The target was a carboxypeptidase regulatory-like domain-containing protein from a Planctomycetales bacterium: MKSLHLMLPLSFCALLALGCGPSGPKTYTASGAVTFDGQPVESGEIIFRAADGAAASWEGKIEGGKYSLQATAGAKRVEITARRQTASPAAADSGEPAIQFESYIPEQYNEKSTLTAEVSADGDNVFDFNLTP

We began with this 70-residue minibinder: GEAGLREFYRREVRRYQRLQRAVAANIRQQQRELRRSRSFLDRRTIESPLRILFAHYDGYGFMIAVYANQ

Modelled complex:
Amino acid sequence: MKSLHLMLPLSFCALLALGCGPSGPKTYTASGAVTFDGQPVESGEIIFRAADGAAASWEGKIEGGKYSLQATAGAKRVEITARRQTASPAAADSGEPAIQFESYIPEQYNEKSTLTAEVSADGDNVFDFNLTP
Amino acid sequence: GEAGLREFYRREVRRYQRLQRAVAANIRQQQRELRRSRSFLDRRTIESPLRILFAHYDGYGFMIAVYANQ
């Protein structure tokens, strides 16, 4: 039955070769680096929103100061948010500060963001975001 | 001596209680922020922090029990 297995994969590949792309709108990889105050954002979230009034959005994780996501072509409004570990002052006199987390990306880069990216069908779509306090 | 050891255990209980209270306060703060958030992505940034905070809360509770039973 090896010939049947070979025919099955070949037929599947042939159908894929003749098929058009997926039925939805074409997407492109957008990627880049994210820093805050000169330091990589070690763990966070980034979203590209359509800037043309549509409700469409595309999201990615920021890991090790880098992100990658798929988005349609066109102008995007970009939002970035992250949390980081810090030390609680409430237990500082115990000789070991308690673990604490905080959101640390200012609202001007998320809720009130004016960050943009123009996703192009024929560009490399690398967008770096070097954020400041 | 015995008095010195009891003082050490009492000090450790107080220390872990302070650490646990501080973590509990931050857990409540994160939960309040989650309830106010309308963003799916903002909610995703809180999941790992909460998991870590609860793990520390439980660990401190275990240490309190260990030293309180000495």

Every structure and binding effect here was inferred by computation rather than observed. The site was a set of target strands and loops, where Ile99 and Phe101 offered a hydrophobic patch, Arg83 a positive charge, and Glu45 and Glu59 an acidic region beside Ile47.

On the binder's first helix, Asn26 and Gln30 hydrogen-bonded to the backbone of target Phe101, and Glu33 paired with target Arg83. The second helix stretched from the acidic region to the hydrophobic patch. We will compare each design with the baseline, meaning the best one so far.

## Design 1: L19K

With L19K, predicted binding was greatly reduced. Leu19, on the binder's first helix, had rested against target Ala98. With a flexible, charged lysine there, the binder could not be placed reliably, though that small original contact hardly explained so large a loss.

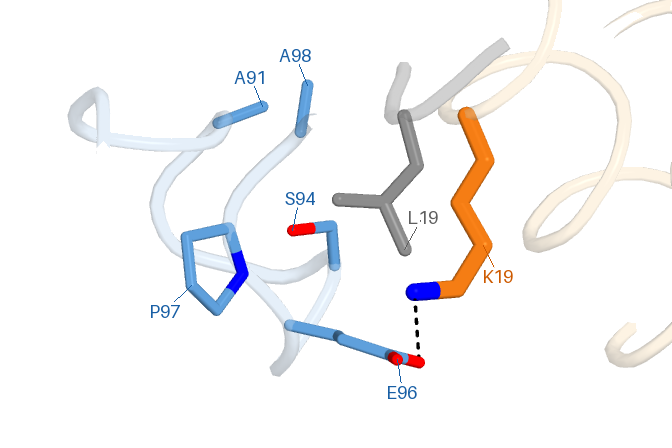
L19K is shown near target Glu96 and Ala98, with the old side chain gray, the new one orange and target residues blue. The close-ups each come from a single predicted structure, whose polar contacts are dashed; the text goes by what most predictions agree on, which may be fewer bonds.

## Design 2: P49Y/I52T

P49Y/I52T was predicted to be strongly deleterious. Both second-helix residues had touched target Phe101, and the proline also met Arg83. No dependable complex emerged. Tyrosine may have been too bulky, or threonine too polar for the aromatic ring.

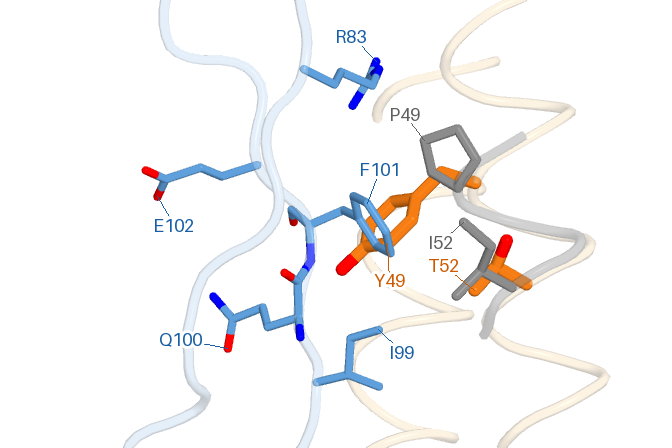
P49Y/I52T is overlaid on the earlier pose beside target Arg83, Ile99 and Phe101.

## Design 3: V23T/I46V

Predicted affinity decreased sharply with V23T/I46V. Binder Val23 had only grazed target Ala98 and Ile99, while binder Ile46 lay against Arg83. One swap added a hydroxyl and the other removed a carbon, but the resulting placement was too uncertain to blame either.

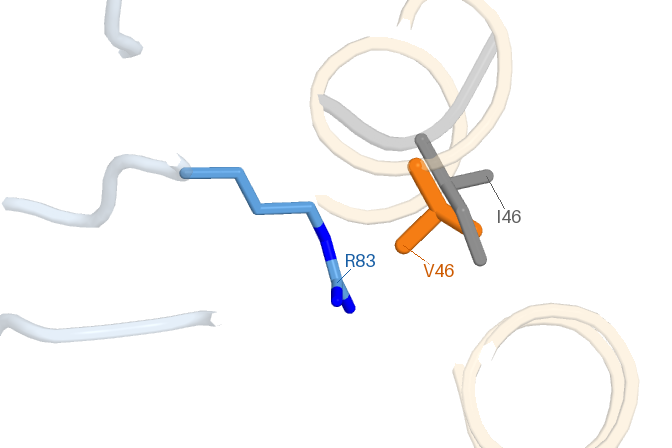
I46V is overlaid on the earlier pose beside target Arg83.

## Design 4: L41K/T45H

L41K/T45H was expected to reduce affinity severely. Binder Leu41 had covered target Glu45, Ile46 and Ile47, and binder Thr45 had fitted against target Glu45, Thr81 and Arg83, hydrogen-bonding to the arginine. The variant found no convincing position, perhaps because a new charge or a bulky ring spoiled this fit.

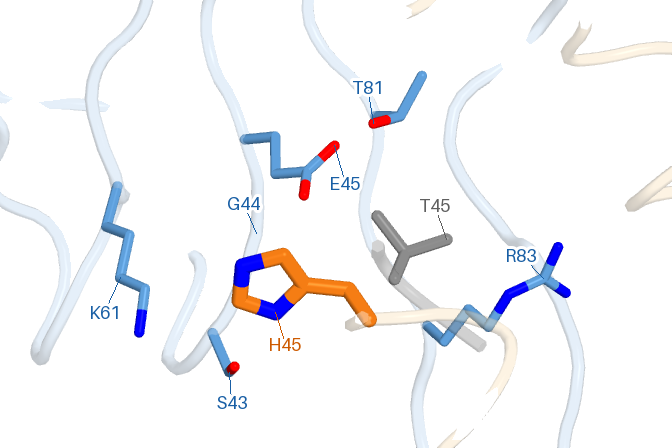
T45H is shown with target Glu45, Thr81 and Arg83.

## Design 5: R15Y/I46V

R15Y/I46V greatly reduced predicted binding. Binder Arg15 had touched target Ser94 and formed a salt bridge with Glu96, which tyrosine cannot make. The new geometry was unresolved. Both designs containing I46V had now fared badly, hinting that its packing against target Arg83 mattered, although neither isolated it.

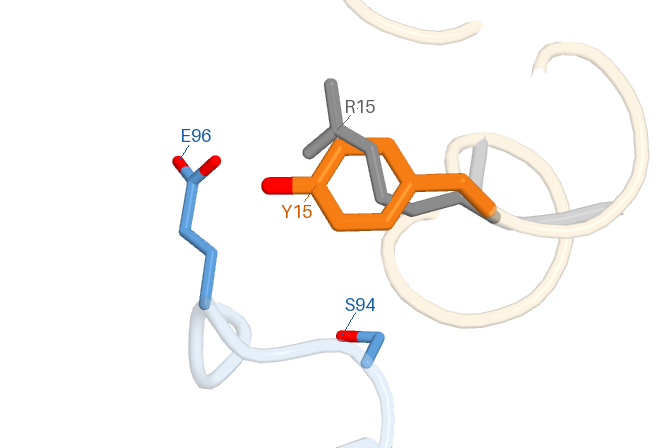
R15Y is overlaid on the earlier pose beside target Ser94 and Glu96.

## Design 6: P49V

With P49V, predicted binding was greatly improved. Valine kept the proline's contact with target Phe101 but not with Arg83. Elsewhere, binder Leu19 reached target Ala90, and the backbone of binder Arg38 hydrogen-bonded to target Arg49, despite bringing like charges together. Binder Leu41 left target Ile47, and binder Arg44 lost its salt bridge to Glu45.

Proline lacks the amide hydrogen that helices use, so replacing it plausibly steadied the second helix. This design became the baseline.

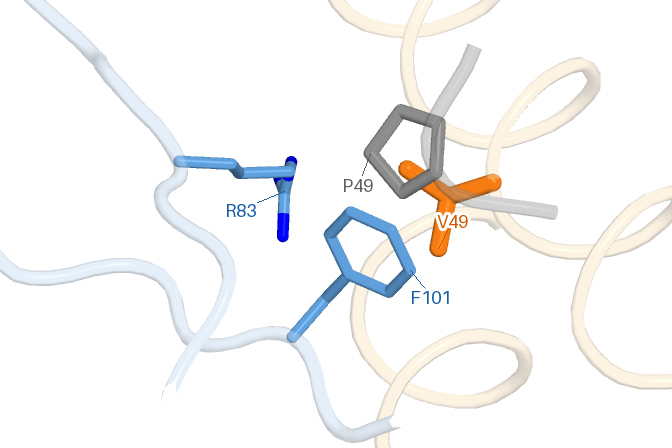
P49V is shown with target Arg83 and Phe101.

## Design 7: S39N

S39N was predicted to be highly deleterious. In the binder's connecting loop, Ser39 had nestled against target Ile47 and hydrogen-bonded to Glu59. Asparagine gave no trustworthy arrangement. Since it is also polar, the problem may have been its size or bonding geometry.

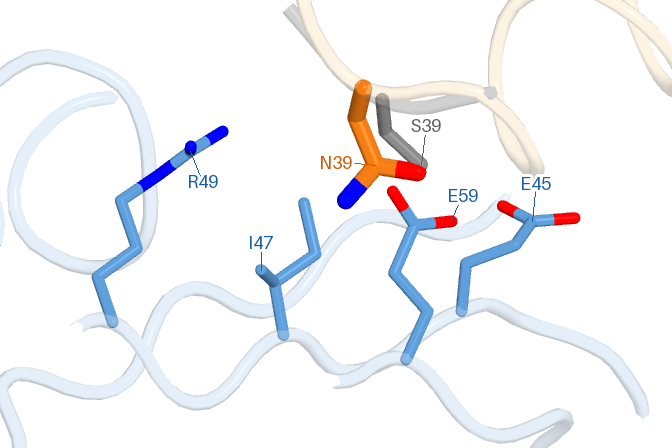
S39N is overlaid on the earlier pose beside target Ile47 and Glu59.

## Design 8: Y16L/R18I

For Y16L/R18I, predicted affinity decreased steeply. On the binder's first helix, Tyr16 had made no lasting target contact, and Arg18 had only brushed target Ala90 and Asp93. Those sparse contacts did not explain why the binder's placement became uncertain.

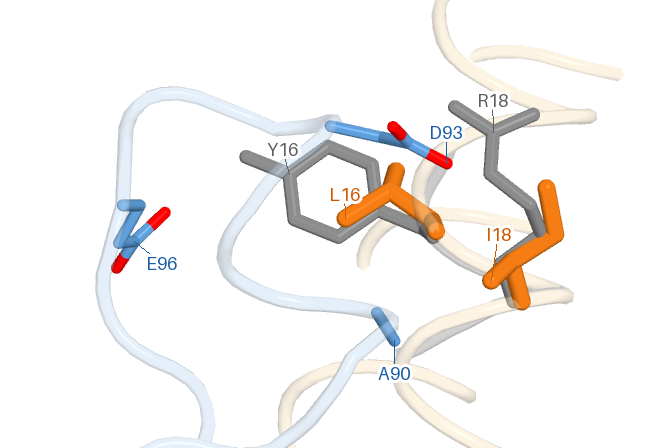
Y16L/R18I is overlaid on the earlier pose beside target Ala90, Asp93 and Glu96.

## Design 9: A22R/R38L

A22R/R38L was expected to reduce affinity greatly. Binder Arg22 settled against target Ala90, which alanine had only skimmed, while binder Leu19 lost that contact. Binder Leu38 kept the backbone hydrogen bond to target Arg49 but gave up the salt bridge with Glu79. That bridge may have been worth the arginine's proximity to target Arg49 and Arg77, though either swap could have been responsible.

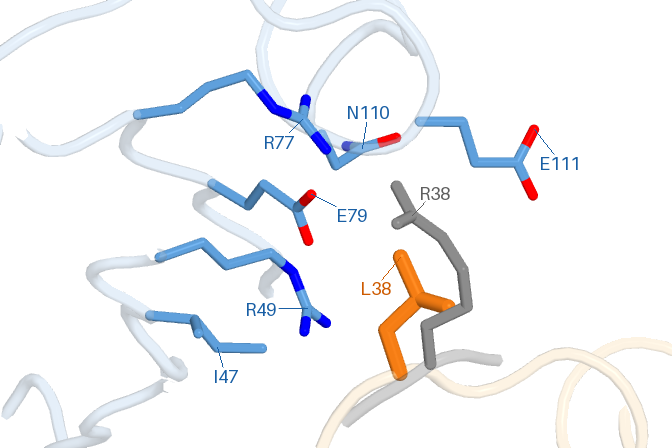
R38L is shown with target Arg49, Arg77 and Glu79.

## Design 10: Q30H/R36E

Predicted binding was much reduced by Q30H/R36E. Binder His30 still hydrogen-bonded to target Arg83 and leaned on it and Phe101, but lacked glutamine's bond to the Phe101 backbone. Reversing the charge at binder position 36 removed a salt bridge with target Glu111, and binder Arg38 lost its backbone bond to target Arg49. Extra packing by binder Val23 and Leu41 apparently could not compensate.

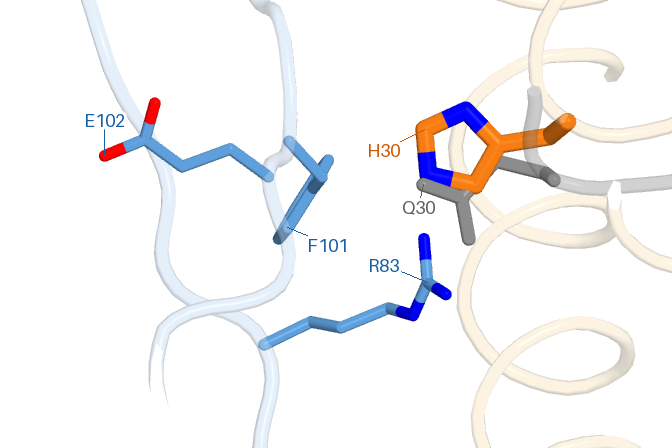
Q30H is shown with target Arg83 and Phe101.

## Design 11: L19M/D42T

Predicted affinity increased with L19M/D42T. Binder Asp42 had paired with target Arg83, but sat close to the like charge of Glu45. Neutral threonine instead hydrogen-bonded to target Glu45 and Thr81. Binder Met19 kept target Ala98 and let go of Ala90, while binder Arg15 lost its bridge to Glu96 and binder Leu53 its contact with Ile99.

Turning repulsion into hydrogen bonds seemed the likelier explanation, although the swaps were not separated. Both entered the baseline.

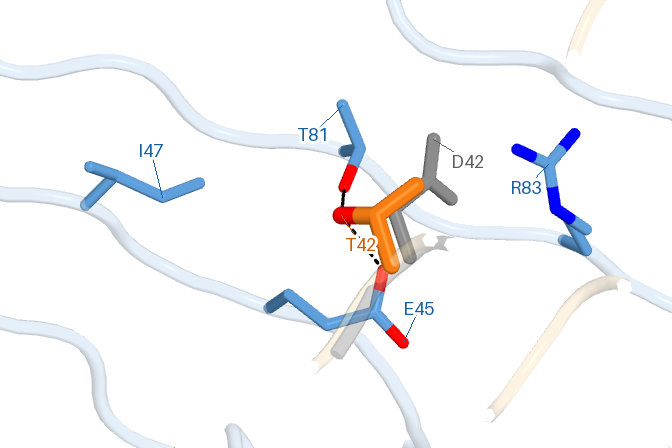
D42T is shown with target Glu45, Thr81 and Arg83.

## Design 12: R44Q/V49E

R44Q/V49E was predicted to be deleterious. Binder position 44 had no persistent target contact before or after. Binder Glu49 retained valine's contact with target Phe101 and added a salt bridge to Arg83, and binder Leu53 regained Ile99. However, binder Asn26 and Gln30 both lost their bonds to the target's Phe101 backbone, with Asn26 switching to that of Ile99. Those losses may have outweighed the bridge.

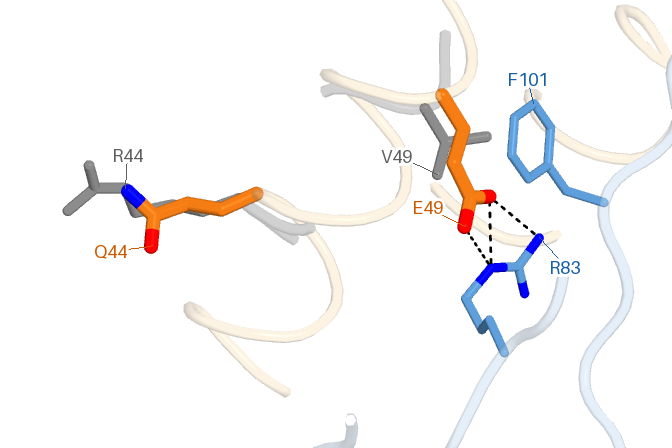
R44Q/V49E is shown with target Arg83 and Phe101.

## Design 13: L41A/I52V

With L41A/I52V, predicted affinity decreased greatly. Binder Leu41 had spanned target Glu45, Glu59, Gly60 and Lys61, with a backbone hydrogen bond to Glu59. Alanine instead met target Ile47 and Thr81, while binder Val52 stayed on Phe101. The binder shifted, bonding anew to target Glu79 and Glu111 but releasing target Arg49. Leucine's bulk may have helped hold the earlier alignment.

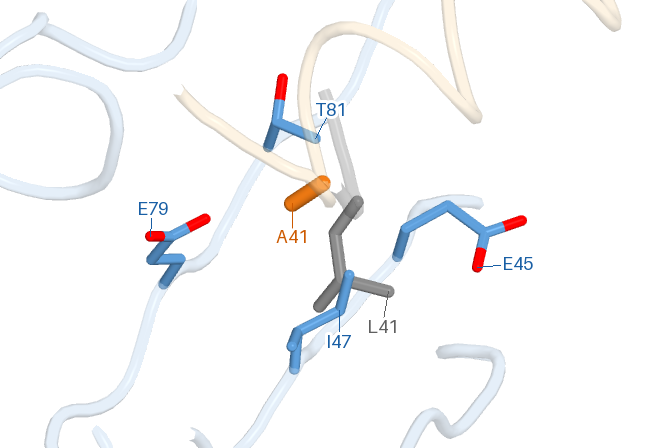
L41A is shown near target Ile47 and Thr81, with the old binder overlaid on the new pose.

## Design 14: M19K/D58Y

M19K/D58Y left predicted binding essentially unchanged. Binder Lys19 preserved methionine's contact with target Ala98 and hydrogen-bonded to the backbone of Glu96. Neither residue at binder position 58 engaged the target consistently. Lysine at position 19 had been very costly in the first design, so its effect seemed to depend on the surrounding sequence. Neither swap was kept.

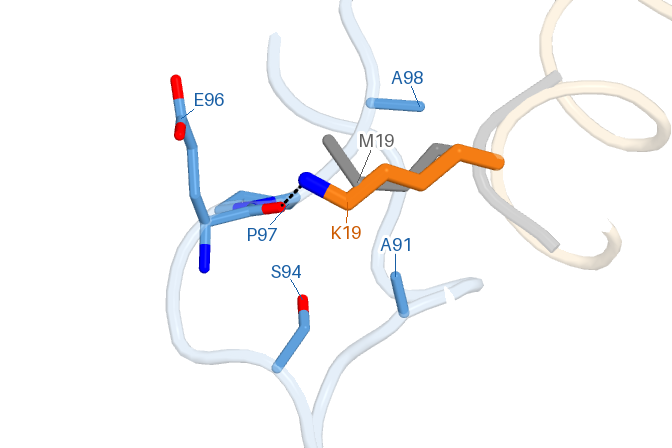
M19K is shown with target Glu96 and Ala98.

## Design 15: Q30V/V49E

Q30V/V49E was expected to enhance affinity. Binder Glu49 again lay against target Phe101 and Arg83, forming the salt bridge that valine could not. Binder Val30 only grazed those residues and gave up glutamine's bond to the Phe101 backbone. Binder Leu53 recovered target Ile99, while binder Met19 left Ala98.

Why did this differ from R44Q/V49E? Here binder Asn26 kept its bond to target Phe101, which may have let the bridge pay off, though V49E was never tried alone. Both swaps joined the baseline.

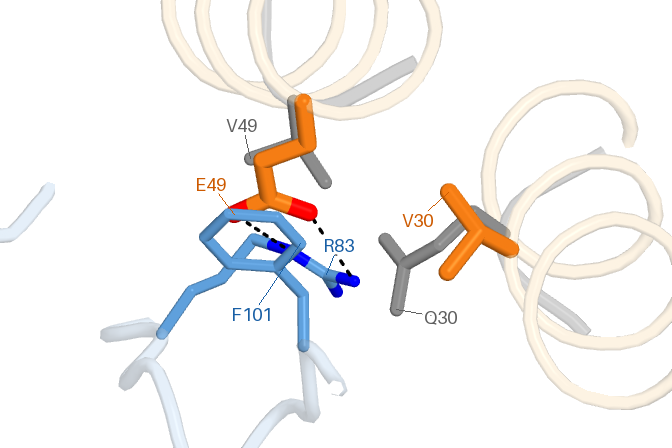
Q30V/V49E is shown with target Arg83 and Phe101.

## Design 16: R36N/I46W

R36N/I46W severely reduced predicted binding. Binder Arg36 had paired with target Glu111, and binder Ile46 had pressed against Arg83. No reliable complex was found. Asparagine lacks the charge for that pairing, and tryptophan may have crowded the target arginine.

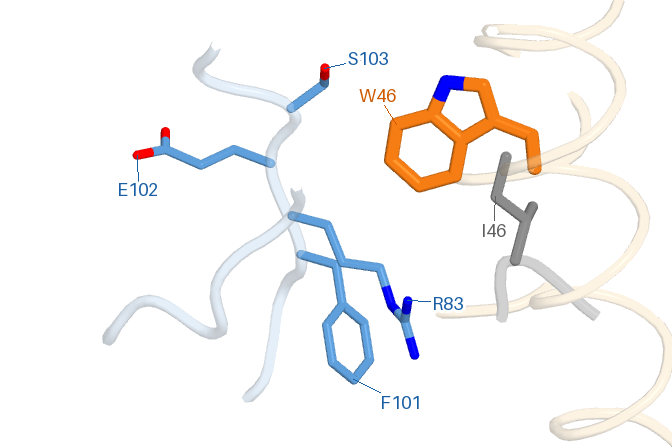
I46W is shown with target Arg83, Phe101 and Ser103.

## Design 17: E49G/L53I

E49G/L53I was predicted to be strongly deleterious. Glycine removed the binder side chain that had engaged target Arg83 and Phe101, and it tends to loosen helices. Isoleucine changed the branching of a residue that had covered target Ile99 and Phe101. Either could have left the binder without a well-defined position.

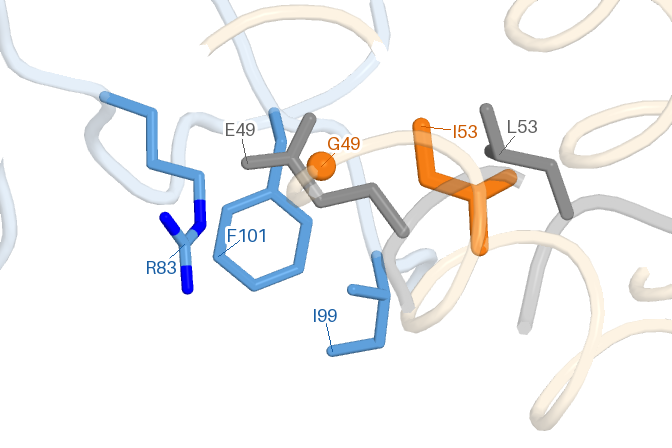
E49G/L53I is shown with target Arg83, Ile99 and Phe101.

## Design 18: E49K

Predicted affinity decreased sharply with E49K. Where glutamate had paired with target Arg83 and touched Phe101, binder Lys49 held no stable contact, and the binder sat differently. Replacing attraction to the arginine with repulsion was the likely cause.

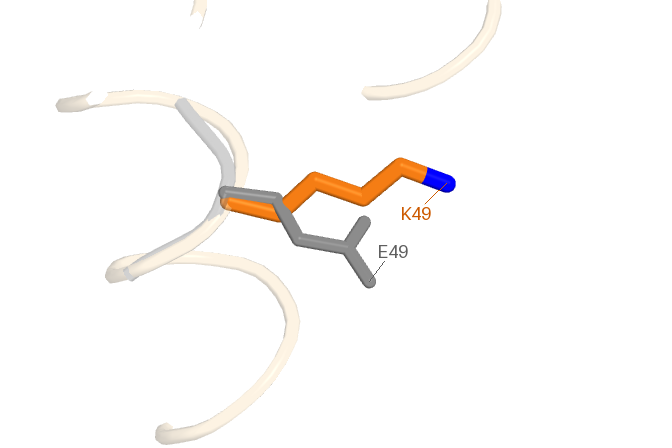
E49K is shown with the old binder overlaid on the new pose and no target residues drawn.

## What the predictions favored

Design 15 was the best overall, carrying L19M/Q30V/D42T/P49E relative to the start: GEAGLREFYRREVRRYQRMQRAVAANIRQVQRELRRSRSFLTRRTIESELRILFAHYDGYGFMIAVYANQ

Its predicted binding was greatly improved over the starting design, and its interface was modelled with confidence.

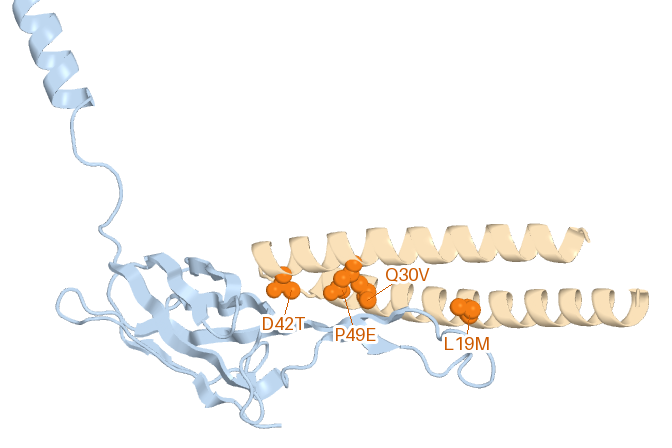
The final complex is shown with the target pale blue, the binder pale orange and side chains that differ from the start as orange spheres.

The predictions favored a binder gathered around target Arg83 and the neighboring hydrophobic patch. Binder Glu33 and Glu49 paired with the arginine, with binder Ile46 alongside, while binder Ile52, Leu53 and His56 covered the patch and Asn26 bonded to its backbone. Binder position 49 did well as valine, or as glutamate together with Val30. Proline and lysine fared much worse there, as did designs containing glycine or tyrosine.

At the target's acidic region, they favored a small hydroxyl at binder position 39 for Glu59, a full-sized leucine at 41, and neutral hydrogen-bonding threonines at 42 and 45 for target Glu45. Binder arginines at 36 and 38 supplied partners for target Glu111 and Glu79.

They argued against a positive charge facing target Arg83, an acid beside target Glu45, resizing binder residues 39, 41 or 46, and losing the backbone hydrogen bonds to target Arg49, Glu59 or Phe101 altogether. Much of that evidence came from paired swaps, so the preferences at binder positions 39 and 49, each also changed alone, had the most direct support.